# Substitutions in a minibinder against a RelE/ParE family toxin

A surface that mixes oily and charged groups poses a double problem: a binder must cover the nonpolar side chains without stripping water from polar groups it cannot pair. The site studied here, on a type II toxin-antitoxin system RelE/ParE family toxin from Planctomycetota, was such a surface. It was mostly helical, with leucines and phenylalanines interspersed among glutamates and other polar residues.

Target sequence: MSLRLVILPRAELDVAAIFNYIHERNAKGALDWLTAFEVASTKTVNFPESYSLAPEDLSLNRQVRQFFFRTRKGHMYRGLFVVVGDELRVLRVRGKGQPPLAEDELDDSE

Starting binder sequence: DIQSEQEEVDGYVSQLSQALKEGDADKAKQIKKDAKEAIKNFTAPEAWTETMKSLLRRVIAYGLDKEMKKIAEKAAQ

Predicted complex (target, then binder):
């Protein structure tokens, strides 16, 4: 059964913030970054259970998983997601080195 | 290509800054209108899903709007 990729509002804001941060420094780099996000997120749909649980899930037990992506010269980023019904919902997008998110930062209600 | 279209959109930020320095409100209004139209017609990679194409356009529009507000706030000080 094929999952539908959904970018939730908080994840969209994360993407917008990171994209524009990079764009202020390197416009082509921002496009490369968003392309890397597109490739990784669309690949996740194929075998979502093969992706590791996010550190955040240790205290939540909600099956929050993560995928990683980067550009060739860029820092590593991760997308946090859950599967709900026929949807793969991207909850948040963050740099790999940022602290784990609190429970209220992973709410998929919008 | 996408890079040249993004550079065109970035150019509207510079034009807006200049129009506001000149105190030309009509020109500033027209530049904002032109920028929104350019983003509406922004060419996303054809291989992307419609979801991701829409995300690209919204992300670019969001950044443009934020920069234009920042420029307008600075001009109002």
């Amino acid at each position: 059964m094929s999952l539908r990729l959904v970018i939730l509002p908080r994840a969209e804001l994360d993407v917008a913030a990171i994209f524009n941060y990079i764009h202020e420094r390197n416009a082509k780099g921002a496009l490369d970054w968003l392309t890397a996000f597109e490739v990784a997120s669309t690949k996740t749909v194929n075998f979502p259970e093969s992706y590791s649980l996010a550190p955040e899930d240790l205290s939540l037990n909600r099956q929050v998983r993560q995928f990683f992506f980067r550009t060739r010269k860029g820092h590593m980023y991760r997308g946090l997601f859950v599967v709900v019904g026929d949807e793969l919902r991207v909850l948040r997008v963050r740099g790999k080195g940022q602290p784990p998110l609190a429970e209220d930062e992973l709410d998929d209600s919008e | 290509d996408i890079q040249s279209e993004q550079e065109e959109v970035d150019g509207y930020v510079s034009q807006l800054s200049q129009a506001l320095k000149e105190g030309d409100a009509d020109k500033a209004k027209q530049i904002k209108k032109d920028a929104k139209e350019a983003i509406k017609n922004f060419t996303a990679p054809e291989a992307w899903t419609e979801t991701m194409k829409s995300l690209l356009r919204r992300v670019i529009a969001y950044g443009l709007d934020k920069e234009m507000k920042k420029i307008a706030e600075k001009a109002a000080q």

The 77-residue binder met the target through helix 1, helix 3 and a loop. Each mutant was compared with its parent, the best design up to that point. All structures and binding effects were model predictions, and experiments might show otherwise.

## 1. D10P

D10P was predicted to diminish binding greatly. In helix 1 of the parent, Asp10 formed a hydrogen bond with target His23, whereas the mutant could not be placed reliably on the target. Proline cannot make that side-chain bond and tends to distort helices, either of which may have been costly in this parent.

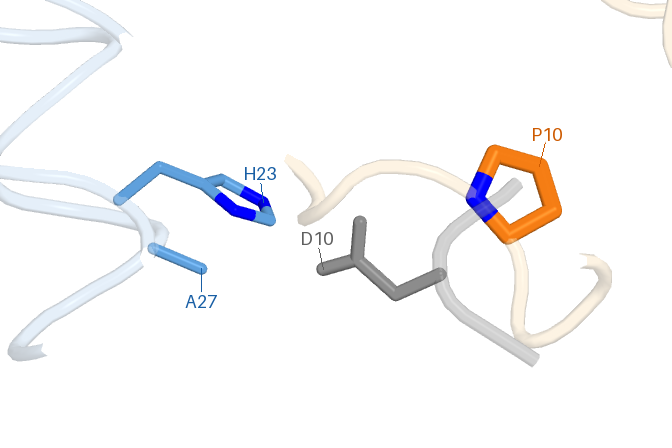
D10P near target His23 and Ala27, with the mutant laid onto the parent's pose; in the close-ups, old side chains are gray, new ones orange and target residues blue. Dashes in these pictures mark polar contacts in a single prediction; some don't hold up in repeat predictions, and the text doesn't count them.

## 2. Q6T, D10N and R58Q

Computed binding went down with Q6T, D10N and R58Q. Binder Gln6 and Asp10 had both hydrogen-bonded to target His23, and Arg58 in helix 3 had formed a salt bridge with target Glu12, which neutral glutamine cannot reproduce. The mutant's position was uncertain, and the loss could not be assigned to any one substitution.

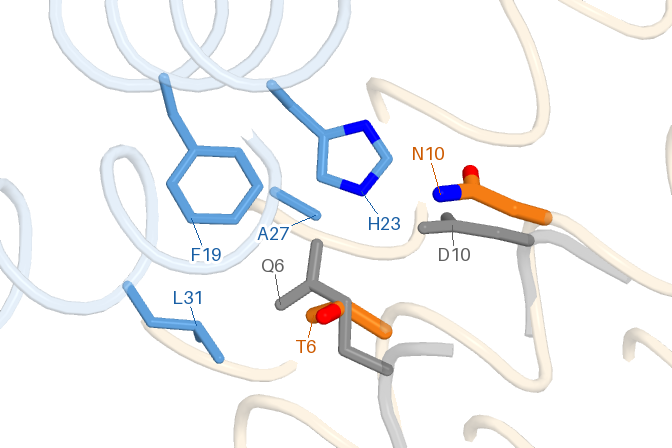
Q6T and D10N, laid onto the parent's pose, near target Phe19, His23, Ala27 and Leu31.

## 3. M52I

M52I was predicted to diminish binding. Met52, in binder helix 3, had rested against target Phe37 and Glu38, but no dependable arrangement emerged with isoleucine. Both side chains are nonpolar, so the reach and flexibility of unbranched methionine may have mattered.

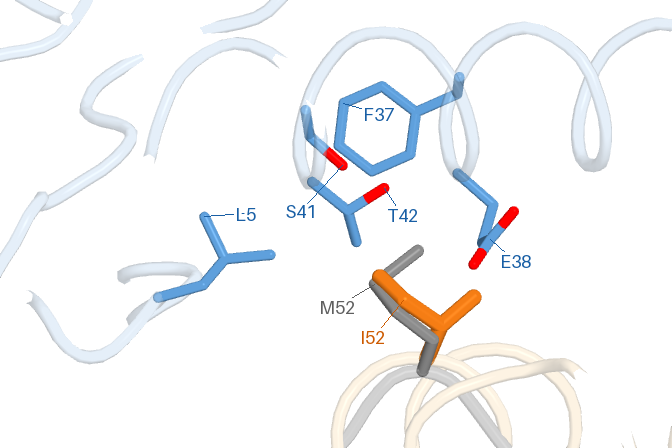
M52I beside target Phe37, Glu38 and Ser41.

## 4. Q6A and W48N

With Q6A and W48N, computed binding went down sharply. In the binder's loop, Trp48 had covered target Leu34, Thr35 and Glu38 and hydrogen-bonded to the last, while Gln6 had touched target His23 and Leu31. The mutant lacked a well-defined pose. Shrinking both side chains probably removed contact surface at separate ends of the site, although their shares were unresolved.

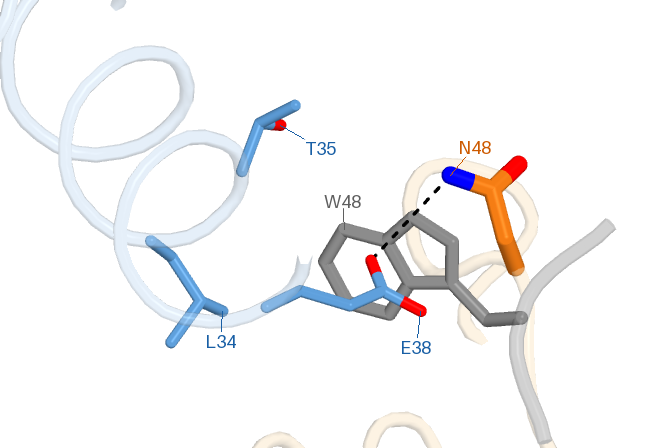
W48N beside target Leu34, Thr35 and Glu38.

## 5. D10N

D10N alone was predicted to diminish binding. The hydrogen bond from binder Asp10 to target His23 gave way to a glancing contact. Asparagine is similar in size but uncharged, which suggested that the carboxylate was the better partner for histidine in this arrangement of helix 1.

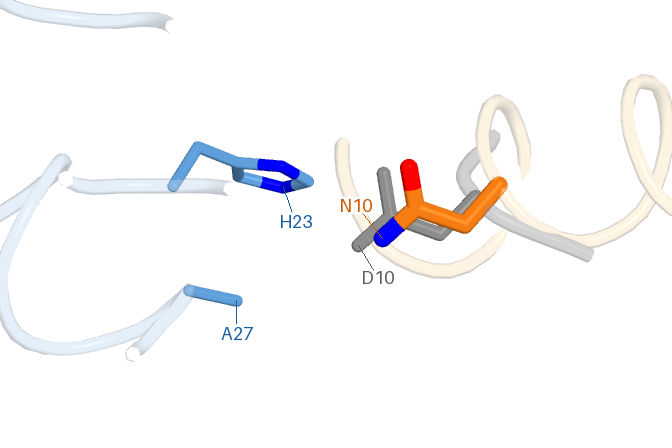
D10N near target His23 and Ala27.

## 6. I2L

Computed binding went up with I2L. Near the start of binder helix 1, isoleucine and leucine both lay against target Leu31, so the contacts did not explain the gain. Leucine's greater preference for helices, or a closer fit, may have contributed. This mutant became the parent.

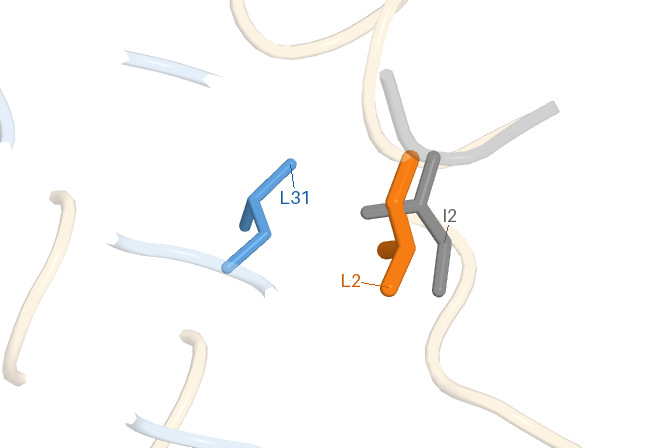
I2L beside target Leu31.

## 7. L55V and R58I

The pair L55V and R58I was predicted to diminish binding substantially. In binder helix 3, Leu55 had reached target Ile7, Glu12 and Phe37, and Arg58 had paired with Glu12. The mutant could not be positioned with any certainty. Valine is shorter than leucine, isoleucine cannot form a salt bridge, and both branch close to the backbone, which helices disfavor; any of these could have contributed.

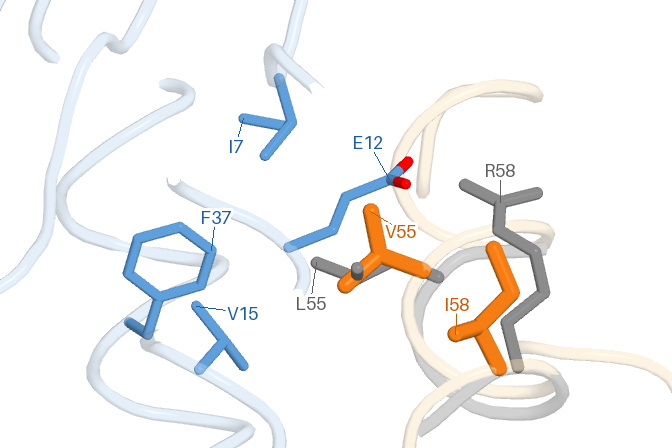
L55V and R58I near target Ile7, Glu12, Val15 and Phe37.

## 8. Q6L

Q6L was predicted to boost binding greatly. Binder Gln6 had hydrogen-bonded to target His23; leucine gave up that bond but nestled against His23, Ala27 and Leu31. Covering this largely nonpolar patch was apparently worth more than the polar interaction.

Helix 3 also adjusted. The backbone of binder Val59 gained a hydrogen bond to target Asn20 and binder Tyr62 reached target Leu13, while binder Met52 lost touch with target Ile7. Q6L was carried forward.

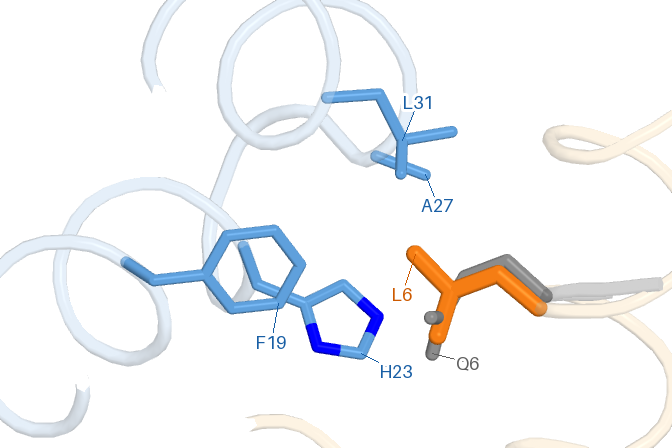
Q6L among target Phe19, His23, Ala27 and Leu31.

## 9. K70R

K70R left computed binding essentially unchanged. Neither lysine nor arginine at this helix 3 position made a lasting contact with the target, and the positive charge was conserved. Binder Tyr62 lost its contact with target Leu13 at no evident cost. The parent was retained.

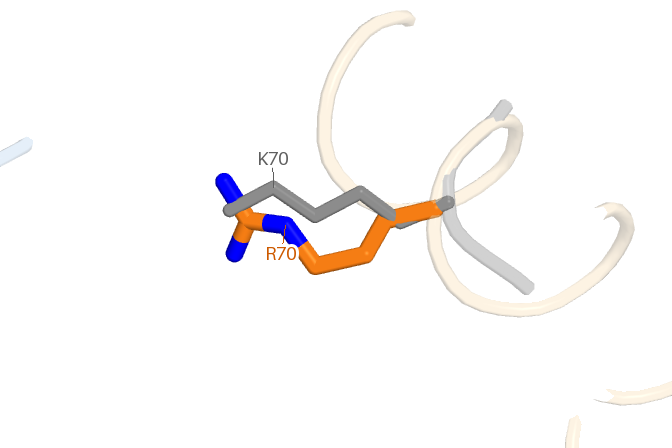
K70R, with no target residue close enough to be drawn.

## 10. V59K

Computed binding went down steeply with V59K. Val59, in binder helix 3, had sat against target Ala16 and Phe19, with its backbone bonded to Asn20. The lysine mutant had no trustworthy pose. A long, charged side chain was probably ill suited to a nonpolar spot that compact valine had filled.

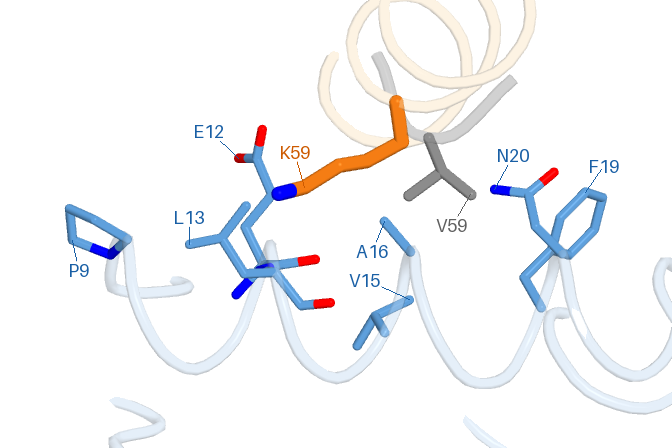
V59K, laid onto the parent's pose, near target Ala16, Phe19 and Asn20.

## 11. L6E, V59T and E67R

Together, L6E, V59T and E67R were predicted to diminish binding greatly. Binder Glu6 hydrogen-bonded to target His23 and still touched Leu31, but no longer covered Ala27. Binder Thr59 kept target Phe19 while losing Ala16 and the backbone bond to Asn20. In helix 3, Glu67 had been near the like charge of target Glu24, and its arginine replacement lay against His23. Binder Asp10 also lost its bond to His23, although Leu55 gained target Val15.

Placing polar groups at two nonpolar positions was a plausible cause, but no substitution was tested alone.

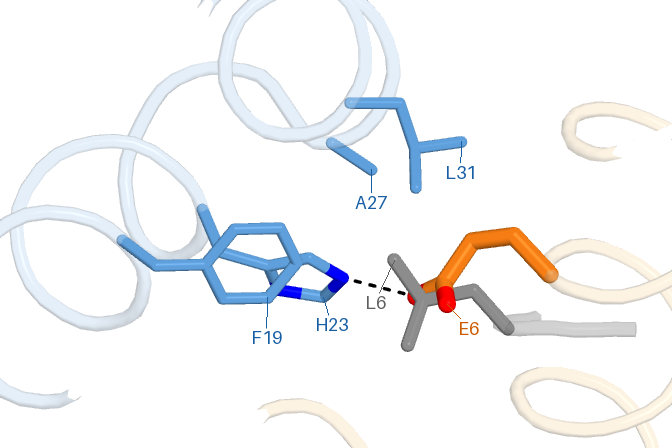
L6E among target Phe19, His23, Ala27 and Leu31.

## 12. Q3M, L55I and R58H

Q3M, L55I and R58H brought computed binding down. In binder helix 1, Met3 added target Ala27 and Leu31 to the Lys28 contact made by glutamine. Binder Ile55 stayed on target Glu12 but exchanged Phe37 for Ile7, His58 offered Glu12 a hydrogen bond in place of the salt bridge, and Tyr62 left target Leu13. The losses along helix 3 may have outweighed any benefit from methionine.

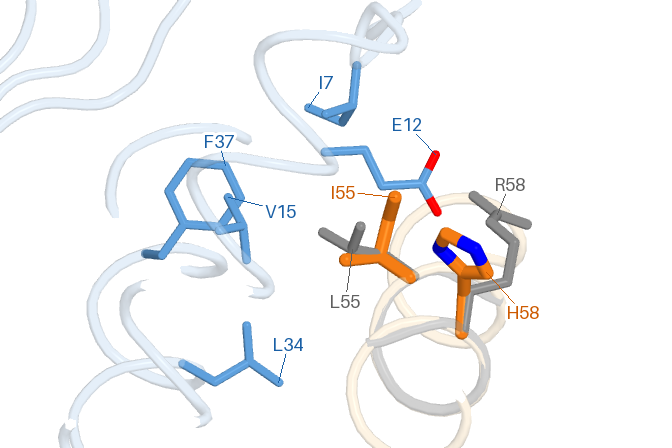
L55I and R58H near target Ile7, Glu12, Val15 and Phe37.

## 13. L55H and E67Q

A large drop in computed binding followed L55H and E67Q. Binder His55 touched target Ile7 and Glu12 but not Phe37, and the backbone bond from binder Val59 to target Asn20 disappeared. Binder Gln67 removed the like-charge pairing with target Glu24 but only brushed that residue and Asn20. Since relieving repulsion would ordinarily help, the polar ring at position 55 was the likelier, though unproven, cause.

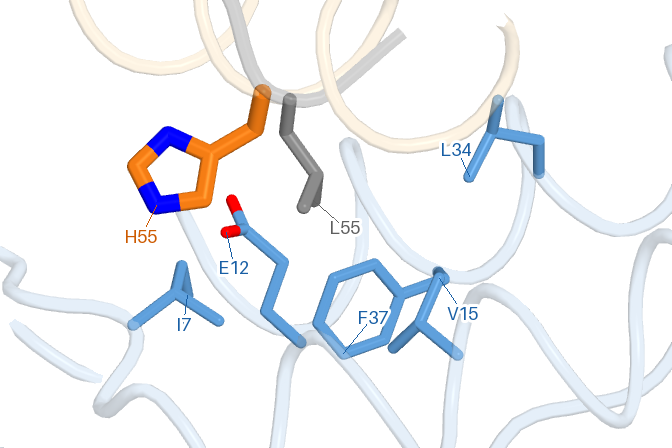
L55H near target Ile7, Glu12, Val15 and Phe37.

## 14. W48S

W48S was predicted to diminish binding severely. Serine hydrogen-bonded to target Glu38 through both its side chain and its backbone, but the binder loop no longer covered target Leu34 and Thr35. Distant contacts were lost too: binder Leu6 with target Ala27, Asp10 with His23, and Ile60 with Phe19. The broad tryptophan ring thus appeared to steady the whole interface in a way that small polar contacts could not.

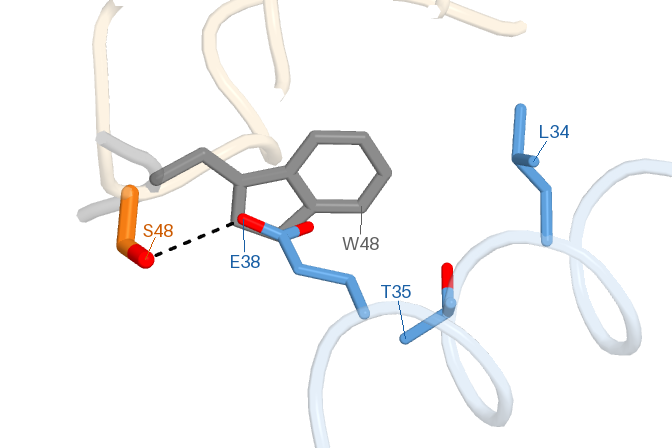
W48S beside target Leu34, Thr35 and Glu38.

## 15. L16A and I71L

Computed binding went up with L16A and I71L. Neither binder position, in helix 1 and helix 3 respectively, touched the target consistently before or after, so the contacts offered no explanation. Alanine and leucine both favor helices, and an effect on the binder's own fold was possible. Both substitutions were kept.

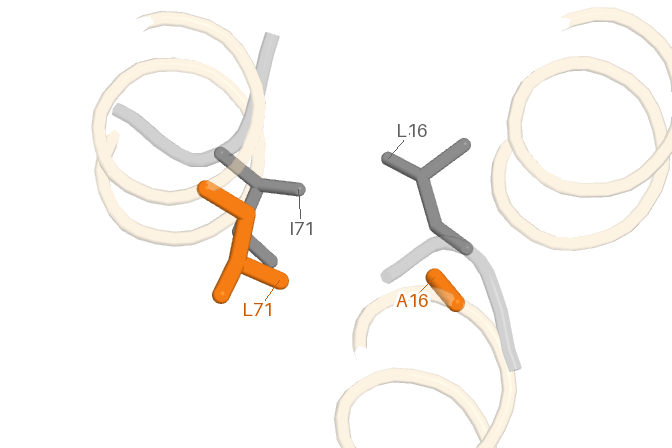
L16A and I71L, with no target residue close enough to be drawn.

## 16. D10P, I60S and E67R

The combination of D10P, I60S and E67R was predicted to boost binding. Binder Arg67 formed a salt bridge with target Glu24, turning a likely repulsion into an attraction. Binder Pro10 only grazed target His23, and Ser60 traded isoleucine's contact with target Phe19 for a faint touch on Phe19 and Asn20. Helix 1 engaged differently: Leu6 left target Ala27 and gained a backbone hydrogen bond to His23, Glu7 met Ala27, and Val9 met His23.

The salt bridge and new helix 1 contacts may have compensated for the lost Asp10 bond, but none could be credited alone. D10P and E67R had each appeared in an unfavorable mutant, so the surrounding sequence evidently mattered. All three substitutions passed into the parent.

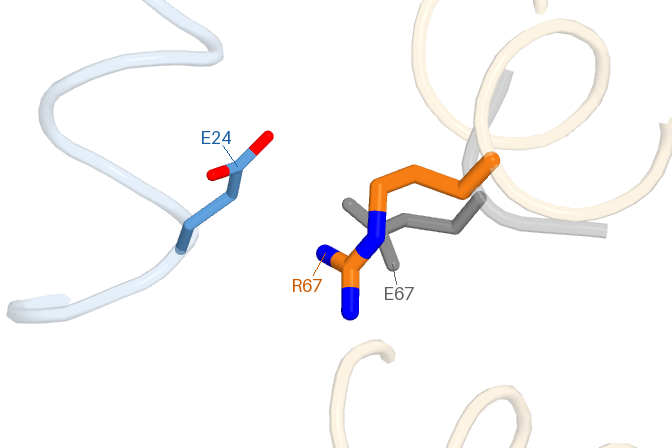
E67R beside target Glu24.

## 17. L2K, L56F and S60Y

L2K, L56F and S60Y sent computed binding down markedly. Binder Lys2 lost the contact that leucine had made with target Leu31. In helix 3, Phe56 kept target Leu34 and added Phe19, while Tyr60 lay against Phe19 and His23 and hydrogen-bonded to the latter. Binder Pro10 also gained His23, but Gln3, Leu6 and Glu7 came away from target Lys28, His23 and Ala27, respectively. Helix 1 may have been loosened by the lysine, crowded by the new rings, or both.

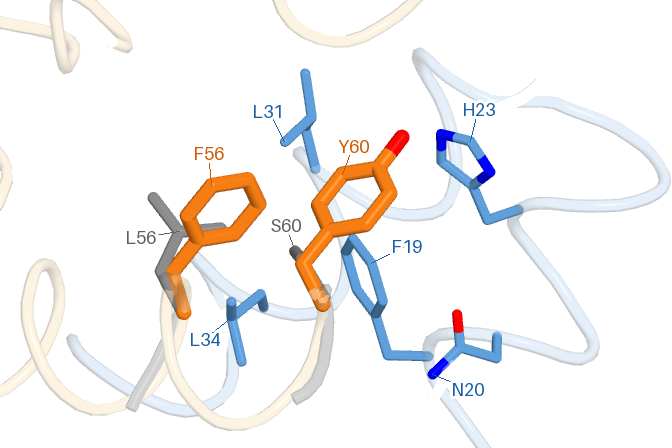
L56F and S60Y near target Phe19, His23, Leu31 and Leu34.

## 18. M52R

M52R was predicted to diminish binding greatly. Binder Arg52 formed a salt bridge with target Glu38 and touched Thr35, but abandoned Phe37. Its neighbor Trp48 moved from target Leu34 and Thr35 to Leu31. Binder Leu55 and Leu56 gained target Leu34 and Phe19, respectively, while Glu7 lost Ala27. The new charge pair apparently could not make up for the uncovered Phe37 and displaced tryptophan.

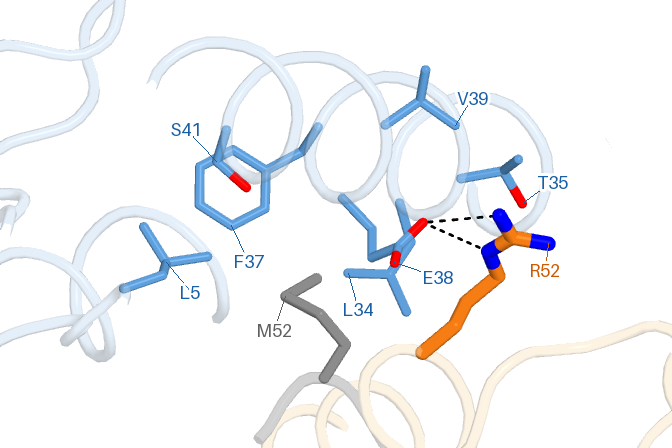
M52R near target Leu34, Thr35, Phe37 and Glu38.

## The final design and what the predictions favored

The best design was mutant 16, which carried I2L, Q6L, D10P, L16A, I60S, E67R and I71L. Its computed binding was far above that of the starting design, and its interface was modelled with confidence.

Final binder sequence: DLQSELEEVPGYVSQASQALKEGDADKAKQIKKDAKEAIKNFTAPEAWTETMKSLLRRVSAYGLDKRMKKLAEKAAQ

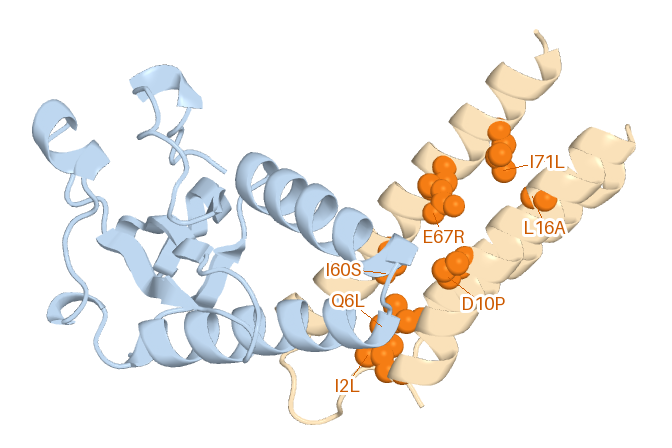
The final complex, with the target in pale blue, the binder in pale orange and side chains that differ from the start as orange spheres.

The predictions favored a nonpolar core with charge pairs at its edges. On the binder, this meant leucines at positions 2 and 6 against target Leu31, a large aromatic at 48 over Leu34 and Thr35, flexible methionine at 52 against Phe37, and compact valine at 59 against Ala16 and Phe19. Leucine at 55, also on Phe37, and arginines at 58 and 67, facing target Glu12 and Glu24, belonged to the favored pattern, although they were varied only alongside other substitutions. Position 10 depended on context: aspartate was preferred in the starting design, yet proline was accommodated later.

The predictions argued against shrinking Trp48, branching or charging position 52, and putting a charge at 59. Less directly, they disfavored charges at 2 and 6, replacing Leu55 or Arg58, and adding aromatic bulk at 56 and 60 together. Against this target, a new hydrogen bond or salt bridge seldom compensated for lost nonpolar contact in the core.